User: The target is translation initiation factor IF-3 from Elusimicrobiota.

Target sequence: MARYEKQEKKDFVRKNEQIRVPQVRLIDSDGTMLGVKSVTEALYLAKQQELDLVEISPTAEPPVCKILDYSKYLYEQGKKLKDAKKKTAKTAMKELRIKSRIASHDLEVKIKHIEDFLKRKDMVRLVVVFHGRENQHRDLGEQMLHDVAKRLEPIANVEGGLQVTGNRMSMIFVPKN

Starting minibinder: SDEEKKEEIKDKLAIRFFLAYDAGISESEIRRALRQMAEEAKDEFHEEYLIFIRALIRLYIEQ

Predicted complex (target, then binder):
């Protein structure tokens, strides 16, 4: 009888018959790269070892799968998962605010701080705050953010483009490597 | 709740990360897979997922 109940978190990781691509790049249980196999052959090899076929990298072409005992893997990684979430709680996006009329010297100081955060592998949100209601400050703020992005290009990418909310504009800078 | 769904996505991101990292998958492939998972969540927490992905890479690949 086919199993009716979906695993509670079916989107967690695909395994076994949940893997519906025709071919996979297969890693054996001992870590040996077996190359490209049909999913049917990969499932057979996992079944012969009484293990699972687990989808490791769904975005690869073809997807990468590994033969392993999935429930044992999850059990062994449980502490590592908790530790990772605890340690990653210290990682935050650094936010720096500047006025739309900031002097070029003060902007240089801010750019240095942004560079330092990016070198430490932090993400940075740079926010331009406008005072007043004139639309010409929006044009200048947008140009300023693009100029900063261009200058930071060797060490950062812009995530999500320019964000405009009320009297503020912002960009998110993500470290390259 | 929204917080529970967010934590479930982060759990999925972390497990995907460890599976790929332990298997020797390249950083670029890991980033691509995790970013796709974050985009497929289609919720308002995308920025927080990017921060989490960055933190995992920093802790395990760059250290």
């Amino acid at each position: 009888m086919a199993r009716y109940e979906k695993q509670e978190k079916k989107d967690f990781v695909r395994k076994n018959e949940q893997i519906r691509v025709p071919q996979v790049r297969l890693i054996d249980s001992d870590g040996t790269m077996l190359g490209v196999k049909s999913v049917t052959e990969a499932l057979y090899l996992a079944k012969q070892q009484e293990l699972d076929l687990v989808e490791i990298s769904p975005t690869a072409e073809p997807p990468v799968c590994k033969i392993l005992d999935y429930s044992k893997y999850l059990y062994e990684q449980g502490k590592k998962l908790k530790d990772a979430k605890k340690k990653t709680a210290k990682t935050a996006m650094k936010e720096l605010r500047i006025k739309s009329r900031i002097a070029s010297h003060d902007l240089e100081v801010k750019i240095k701080h942004i560079e330092d955060f990016l070198k430490r592998k932090d993400m940075v949100r740079l926010v331009v705050v406008f005072h007043g209601r004139e639309n010409q400050h929006r044009d200048l703020g947008e140009q300023m953010l693009h100029d900063v992005a261009k200058r930071l290009e060797p060490i950062a990418n812009v995530e999500g483009g320019l964000q405009v909310t009320g009297n503020r504009m912002s960009m998110i800078f993500v470290p390259k490597n | 709740s929204d917080e529970e769904k967010k934590e479930e996505i982060k759990d999925k991101l972390a497990i995907r990360f460890f599976l790929a990292y332990d298997a020797g998958i390249s950083e670029s492939e890991i980033r691509r897979a995790l970013r796709q998972m974050a985009e497929e969540a289609k919720d308002e927490f995308h920025e927080e997922y990017l921060i989490f992905i960055r933190a995992l890479i920093r802790l395990y690949i760059e250290q």

Every structure and outcome here is a computed prediction, not a laboratory measurement.

In the binder, R16 hydrogen-bonds to target E55's backbone and touches P58, while R32 touches target T59. Does changing R to S at position 16 and R to K at position 32 leave binding better or worse?

Model: Better, by prediction, so this becomes the working design. S16 only grazes target F12 and V13, K32 keeps the T59 contact, and binder R58 loses its hydrogen bond to target R120's backbone. These contacts don't explain the gain.

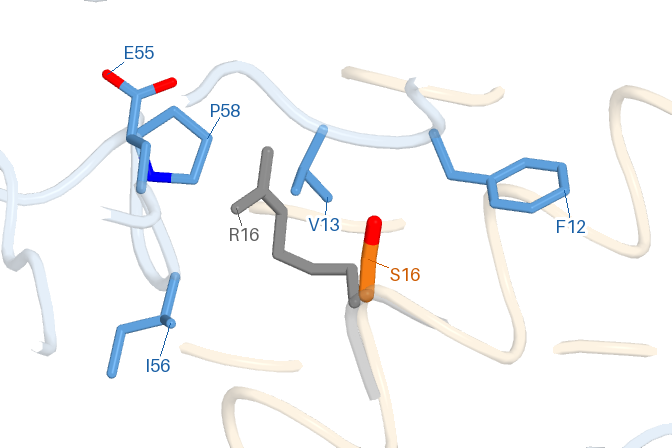
R to S at position 16, old side chain gray and new orange, with target F12, V13, E55 and P58 in blue. Dashes in these pictures mark polar contacts in a single prediction; the text goes by what most predictions agree on, which may be fewer bonds.

User: Binder A55, in helix 3, touches target T88. Is the variant with A to V at position 55 a stronger binder?

Model: No, it is predicted to be equivalent, so the working design stands. V55 still meets T88, and binder F52 and L59 gain contact with target A84. The extra bulk seems merely tolerated.

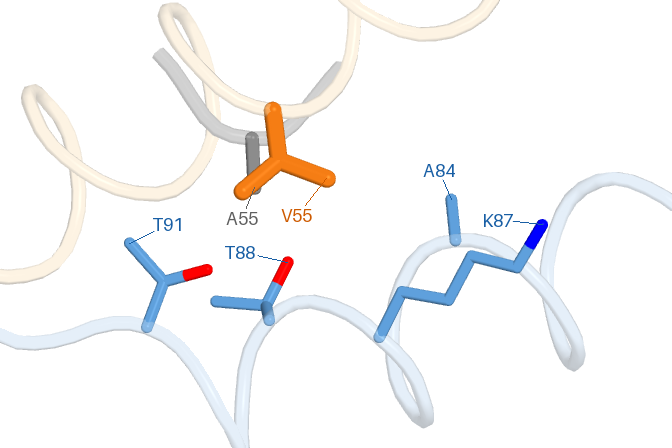
A to V at position 55, with target A84, K87, T88 and T91.

User: Binder L19 nestles against target V13, I56 and Y73, its backbone hydrogen-bonding to Y73. Binder K32 touches target T59. Do L to W at position 19 and K to S at position 32 make the association less stable?

Model: Yes, far less stable in the model. W19 keeps I56 and Y73 but loses V13, and S32 has no steady partner. Binder positions 18, 19 and 22 all lose their hydrogen bonds to Y73. Tryptophan may be too large here, though neither change is isolated.

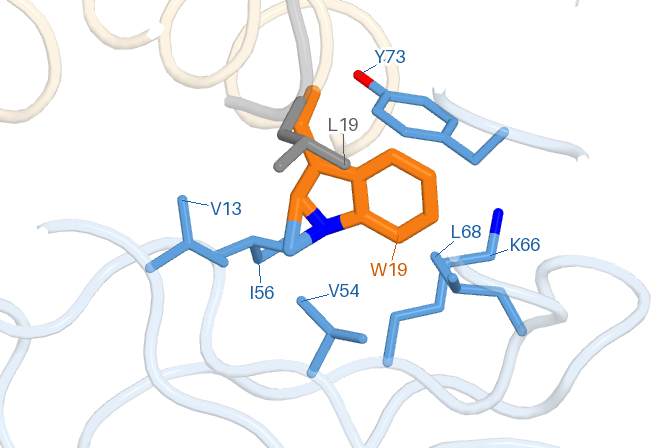
L to W at position 19, with target V13, I56 and Y73.

User: Returning to binder A55, against target T88, does A to N at position 55 weaken or strengthen the grip?

Model: It weakens the predicted grip, although N55 touches target T88 and T91 and hydrogen-bonds to both. Those bonds may not repay the cost of taking an amide out of water.

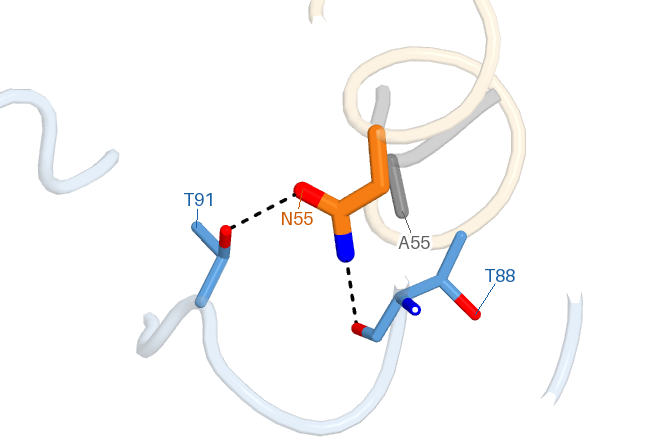
A to N at position 55, with target T88 and T91.

User: Binder D22, in helix 1, hydrogen-bonds to target Y73. What's the likely effect of D to H at position 22?

Model: A large predicted loss in binding. H22 still bonds to Y73, suggesting that aspartate's charge or compact shape also matters, perhaps because target K80 is nearby.

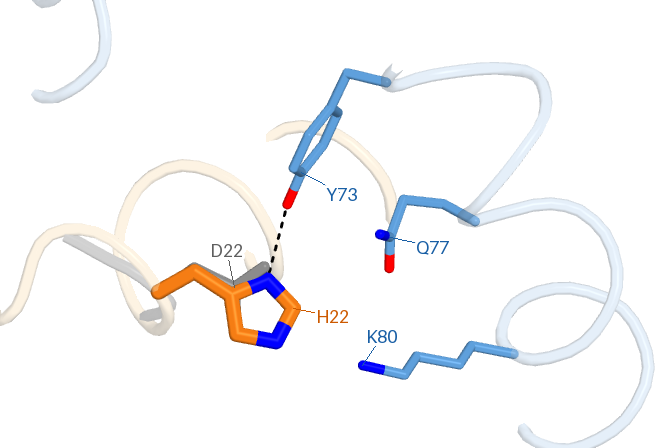
D to H at position 22, with target Y73, Q77 and K80.

User: Binder D11 touches target F12 and L81 and forms a salt bridge with K85. Binder Q36 touches target T59. What happens with D to K at position 11 and Q to L at position 36?

Model: Binding is expected to deteriorate. K11 retains only L81, L36 hardly reaches T59, and binder I15 loses target F12. Putting a positive charge beside K85 is a plausible cause, but L36 could contribute.

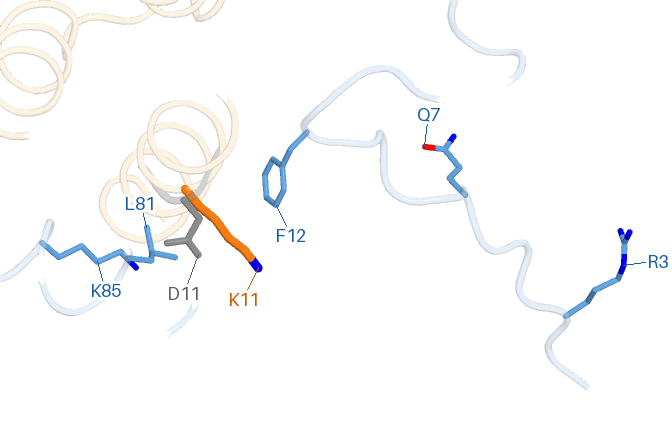
D to K at position 11, with target F12, L81 and K85.

User: Binder K12, in helix 1, rests on target F12. Tell me whether K to L at position 12 leaves binding better or worse.

Model: Far worse, by prediction. The binder can't be placed reliably, so no new contacts can be read. A hydrophobic side chain alone apparently doesn't suffice here.

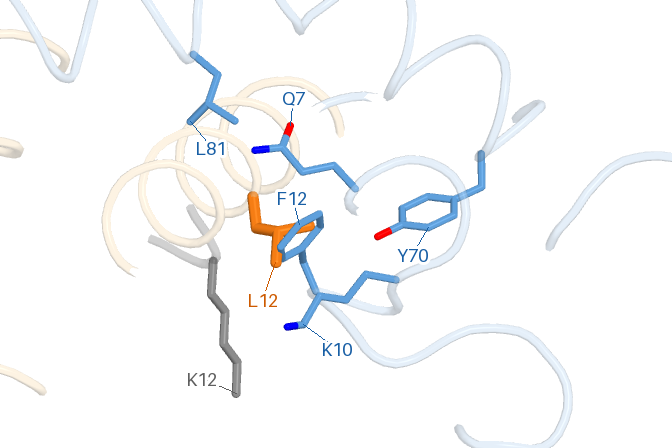
K to L at position 12, overlaid on the earlier pose, with target K10, F12 and Y70.

User: Binder E7 forms a salt bridge with target K85, and binder K12 touches target F12. Is the variant with E to Q at position 7 and K to E at position 12 stronger?

Model: No, it is modelled as weaker, and it sits differently on the target. Q7 has no steady contact, and E12 just brushes target Y4 and K6. The lost bridge, the charge reversal or both could be responsible.

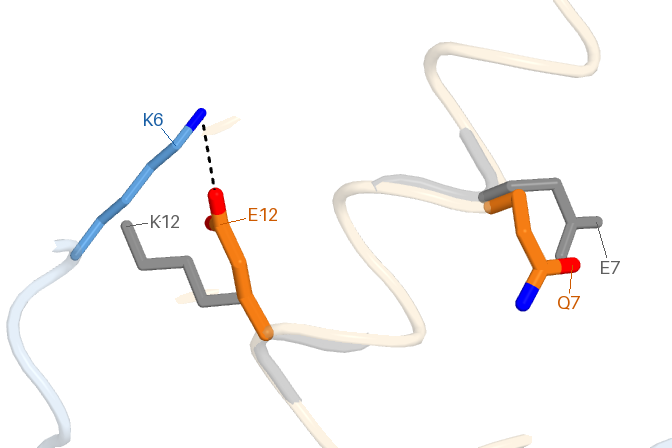
K to E at position 12 and E to Q at position 7, with target K6 and the old binder overlaid on the new pose.

User: Binder D22 bonds to target Y73, while binder E62 grazes target N177. Do D to M at position 22 and E to Q at position 62 destabilize the association?

Model: Yes, predicted stability falls sharply, and no dependable arrangement emerges. Given the histidine result, losing the carboxylate at 22 is the likelier cause.

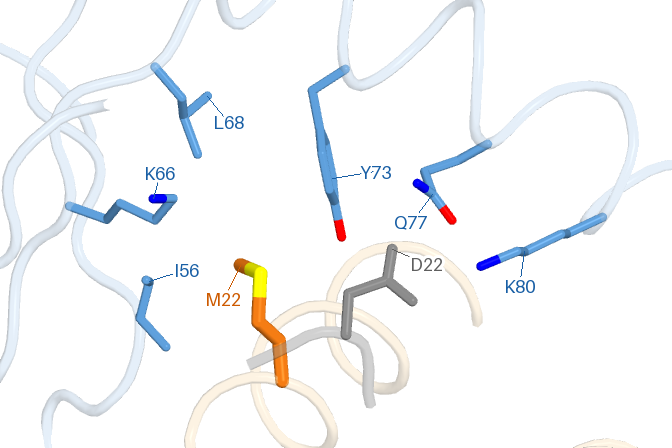
D to M at position 22, with target Y73, Q77 and K80.

User: Binder L56, in helix 3, hardly reaches target A84. Does L to F at position 56 weaken or strengthen the grip?

Model: It weakens the computed grip. F56 lies against target A84 and T88, but that added contact doesn't explain the loss.

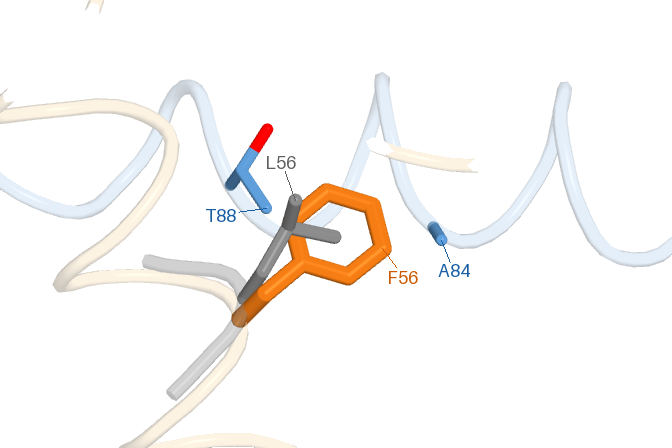
L to F at position 56, with target A84 and T88.

User: Binder E29 skims target S57, T59 and A60, and binder F52 leans on target K85 and T88. What's the likely effect of E to Y at position 29 with F to N at position 52?

Model: A large predicted loss, with the binder's placement uncertain. Removing the aromatic packing at 52 or adding bulk at 29 could each be costly.

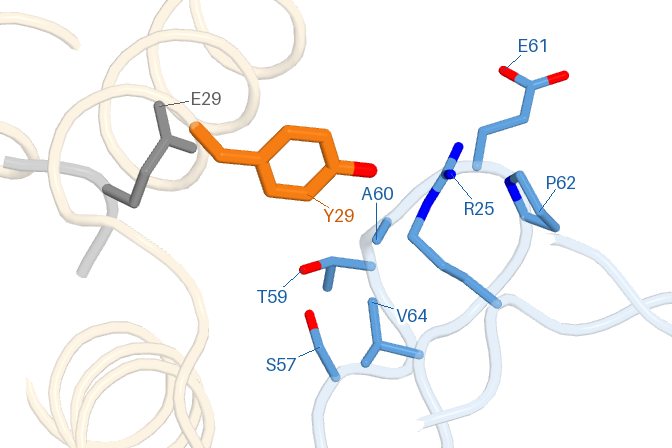
E to Y at position 29, with target S57, T59 and A60.

User: Binder D22 bonds to target Y73, and binder R31 forms a salt bridge with target E159. What happens with D to L at position 22 and R to L at position 31?

Model: Modelled binding deteriorates greatly, leaving no trustworthy structure. Leucine can make neither polar interaction, and the earlier variants point toward position 22.

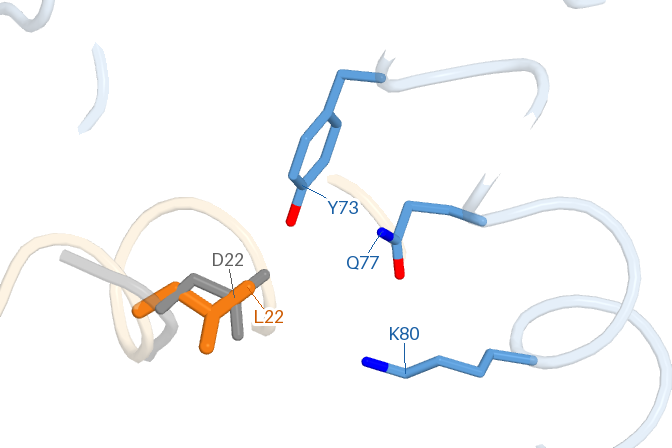
D to L at position 22, overlaid on the earlier pose, with target Y73, Q77 and K80.

User: Binder A33, in helix 2, touches target P58. Does A to N at position 33 leave binding better or worse?

Model: Better in the prediction, and N33 joins the working design. It fits against the target's S57, P58 and T59, hydrogen-bonding to S57 and to both the side chain and backbone of T59. Binder E29 also gains contact with S57. An amide can donate and accept hydrogen bonds, which probably suits this hydroxyl-rich stretch.

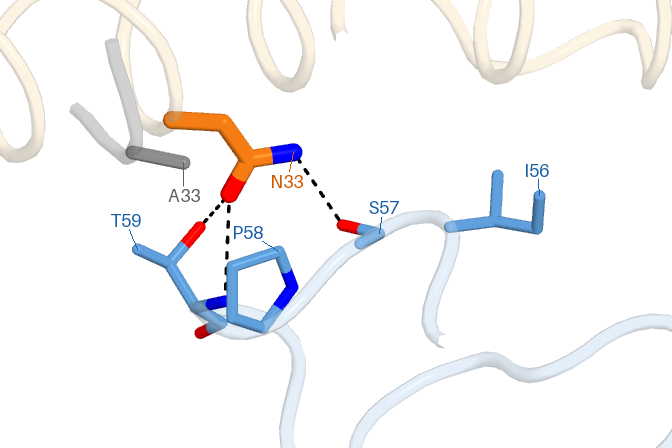
A to N at position 33, with target S57, P58 and T59.

User: Binder K12 and A55 touch target F12 and T88, respectively. Is the variant with K to Q at position 12 and A to N at position 55 stronger?

Model: No, predicted binding is equivalent, and neither change is kept. Both contacts persist, Q12 and N55 add hydrogen bonds to the backbones of target K10 and T88, and binder L19 loses target V13. Q12 might offset the earlier cost of N55, but the working design has also changed since then.

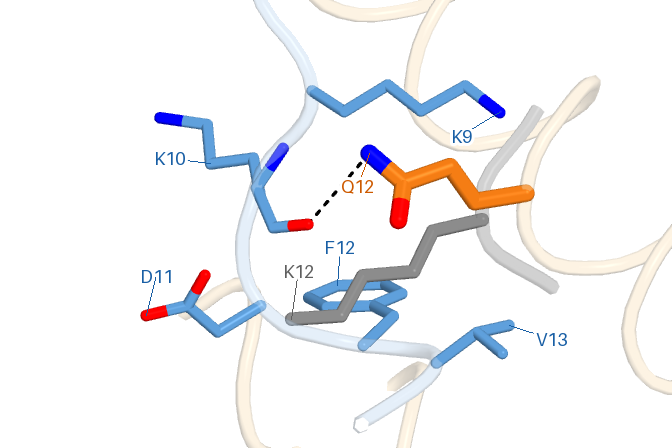
K to Q at position 12, with target K10 and F12.

User: Binder E7 pairs with target K85, and binder E29 now hydrogen-bonds to target S57. Do E to P at position 7 and E to W at position 29 make the association less stable?

Model: Yes, much less stable by prediction, with no reliable placement. Proline may disrupt helix 1 besides removing the salt bridge, and tryptophan may crowd the target loop.

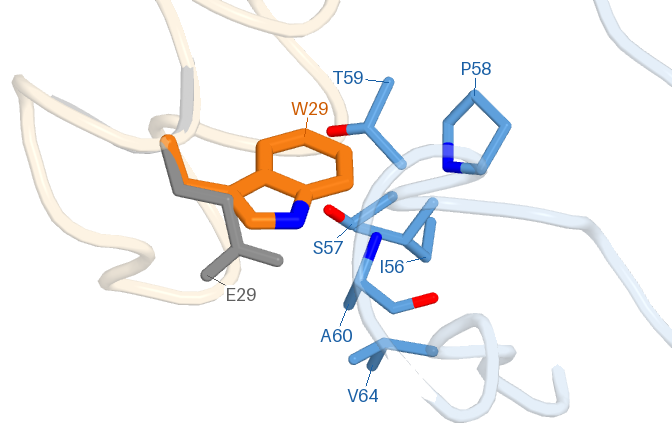
E to W at position 29, overlaid on the earlier pose, with target S57, T59 and V64.

User: Binder E8 has no steady target contact, while E29 bonds to target S57. Do E to Y at position 8 and E to A at position 29 weaken or strengthen the grip?

Model: They strengthen the predicted grip, and both enter the working design. Y8 settles against target F12, while A29 only brushes S57 and T59. Aromatic packing may outweigh the lost hydrogen bond, though either change could supply the gain.

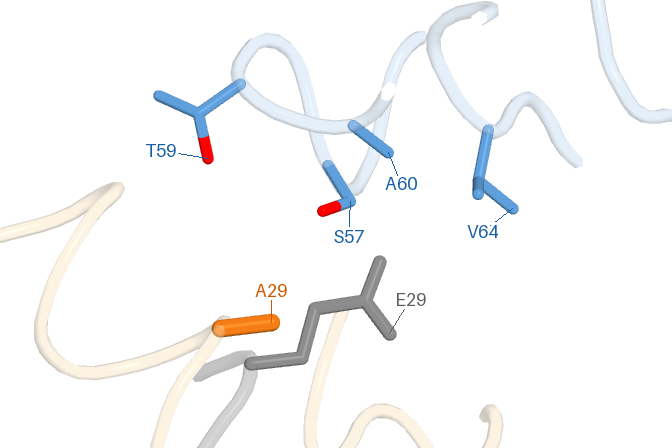
E to A at position 29, with target S57, T59, A60 and V64.

User: Binder L50 and Y60 touch target E159 and K80, respectively. What happens with L to F at position 50 and Y to F at position 60?

Model: Binding is expected to stay level, so neither is kept. F50 has no steady contact, and F60 still meets K80, suggesting that the tyrosine hydroxyl is dispensable.

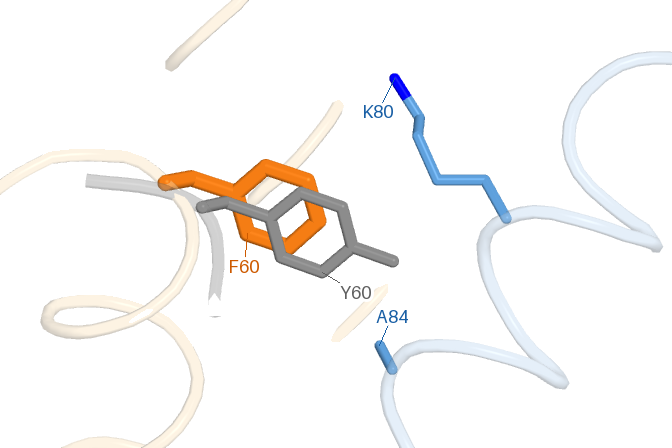
Y to F at position 60, with target K80 and A84.

User: Binder D22 still bonds to target Y73. Tell me whether D to I at position 22 leaves binding better or worse.

Model: Far worse in the model, which finds no convincing bound arrangement. Isoleucine offers neither the hydrogen bond nor the negative charge that this site appears to favor.

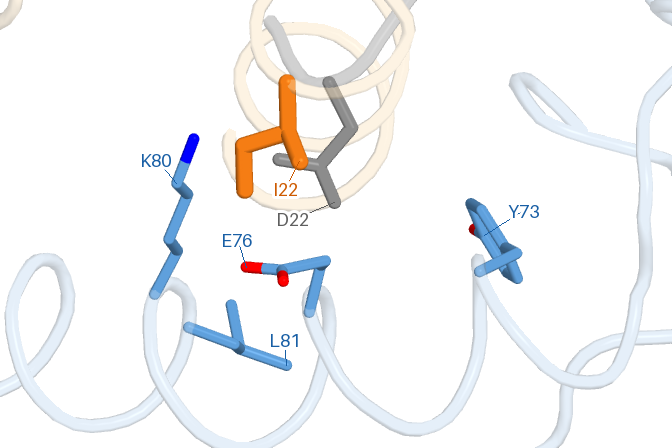
D to I at position 22, with target Y73, E76 and K80.

User: Which design is best overall, and what does this target want?

Model: The best carries Y8, S16, A29, K32 and N33, and is predicted to bind far better than the start, with a confidently modelled interface.

Its sequence is: SDEEKKEYIKDKLAISFFLAYDAGISESAIRKNLRQMAEEAKDEFHEEYLIFIRALIRLYIEQ

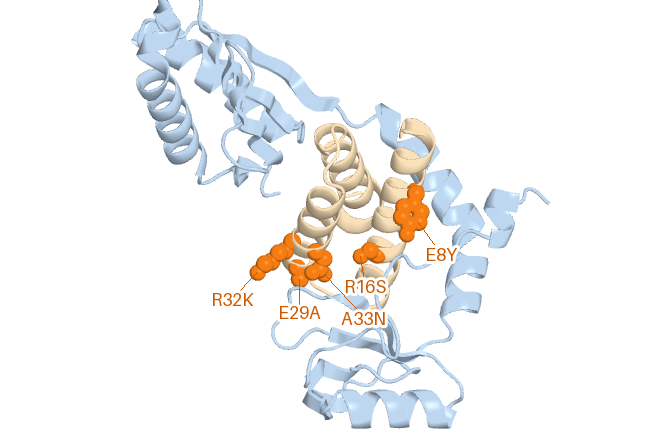
The final complex, target pale blue and binder pale orange, with side chains that differ from the start as orange spheres.

In helix 1, the predictions favor aspartate at 22, joining the backbones of binder F18 and L19 in bonding to target Y73. They also favor leucine at 19, acidic residues at 7 and 11 facing target K85, and binder Y8, I15 and a long polar residue at 12, lysine or perhaps glutamine, around target F12.

In helix 2, they favor asparagine at 33 against target S57 and T59, and accommodate a small residue at 29. In helix 3, binder F52 and a small nonpolar residue at 55 meet target T88. Binder E47 and R58 form salt bridges with target R125 and D122, though no variant tests them.

The predictions argue most clearly against replacing D22 or placing leucine at 12, and also against phenylalanine at 56 or asparagine alone at 55. Large aromatics at 19 or 29, proline at 7, asparagine at 52 and charge reversals at 11 or 12 look unfavorable too, but that evidence comes only from paired changes.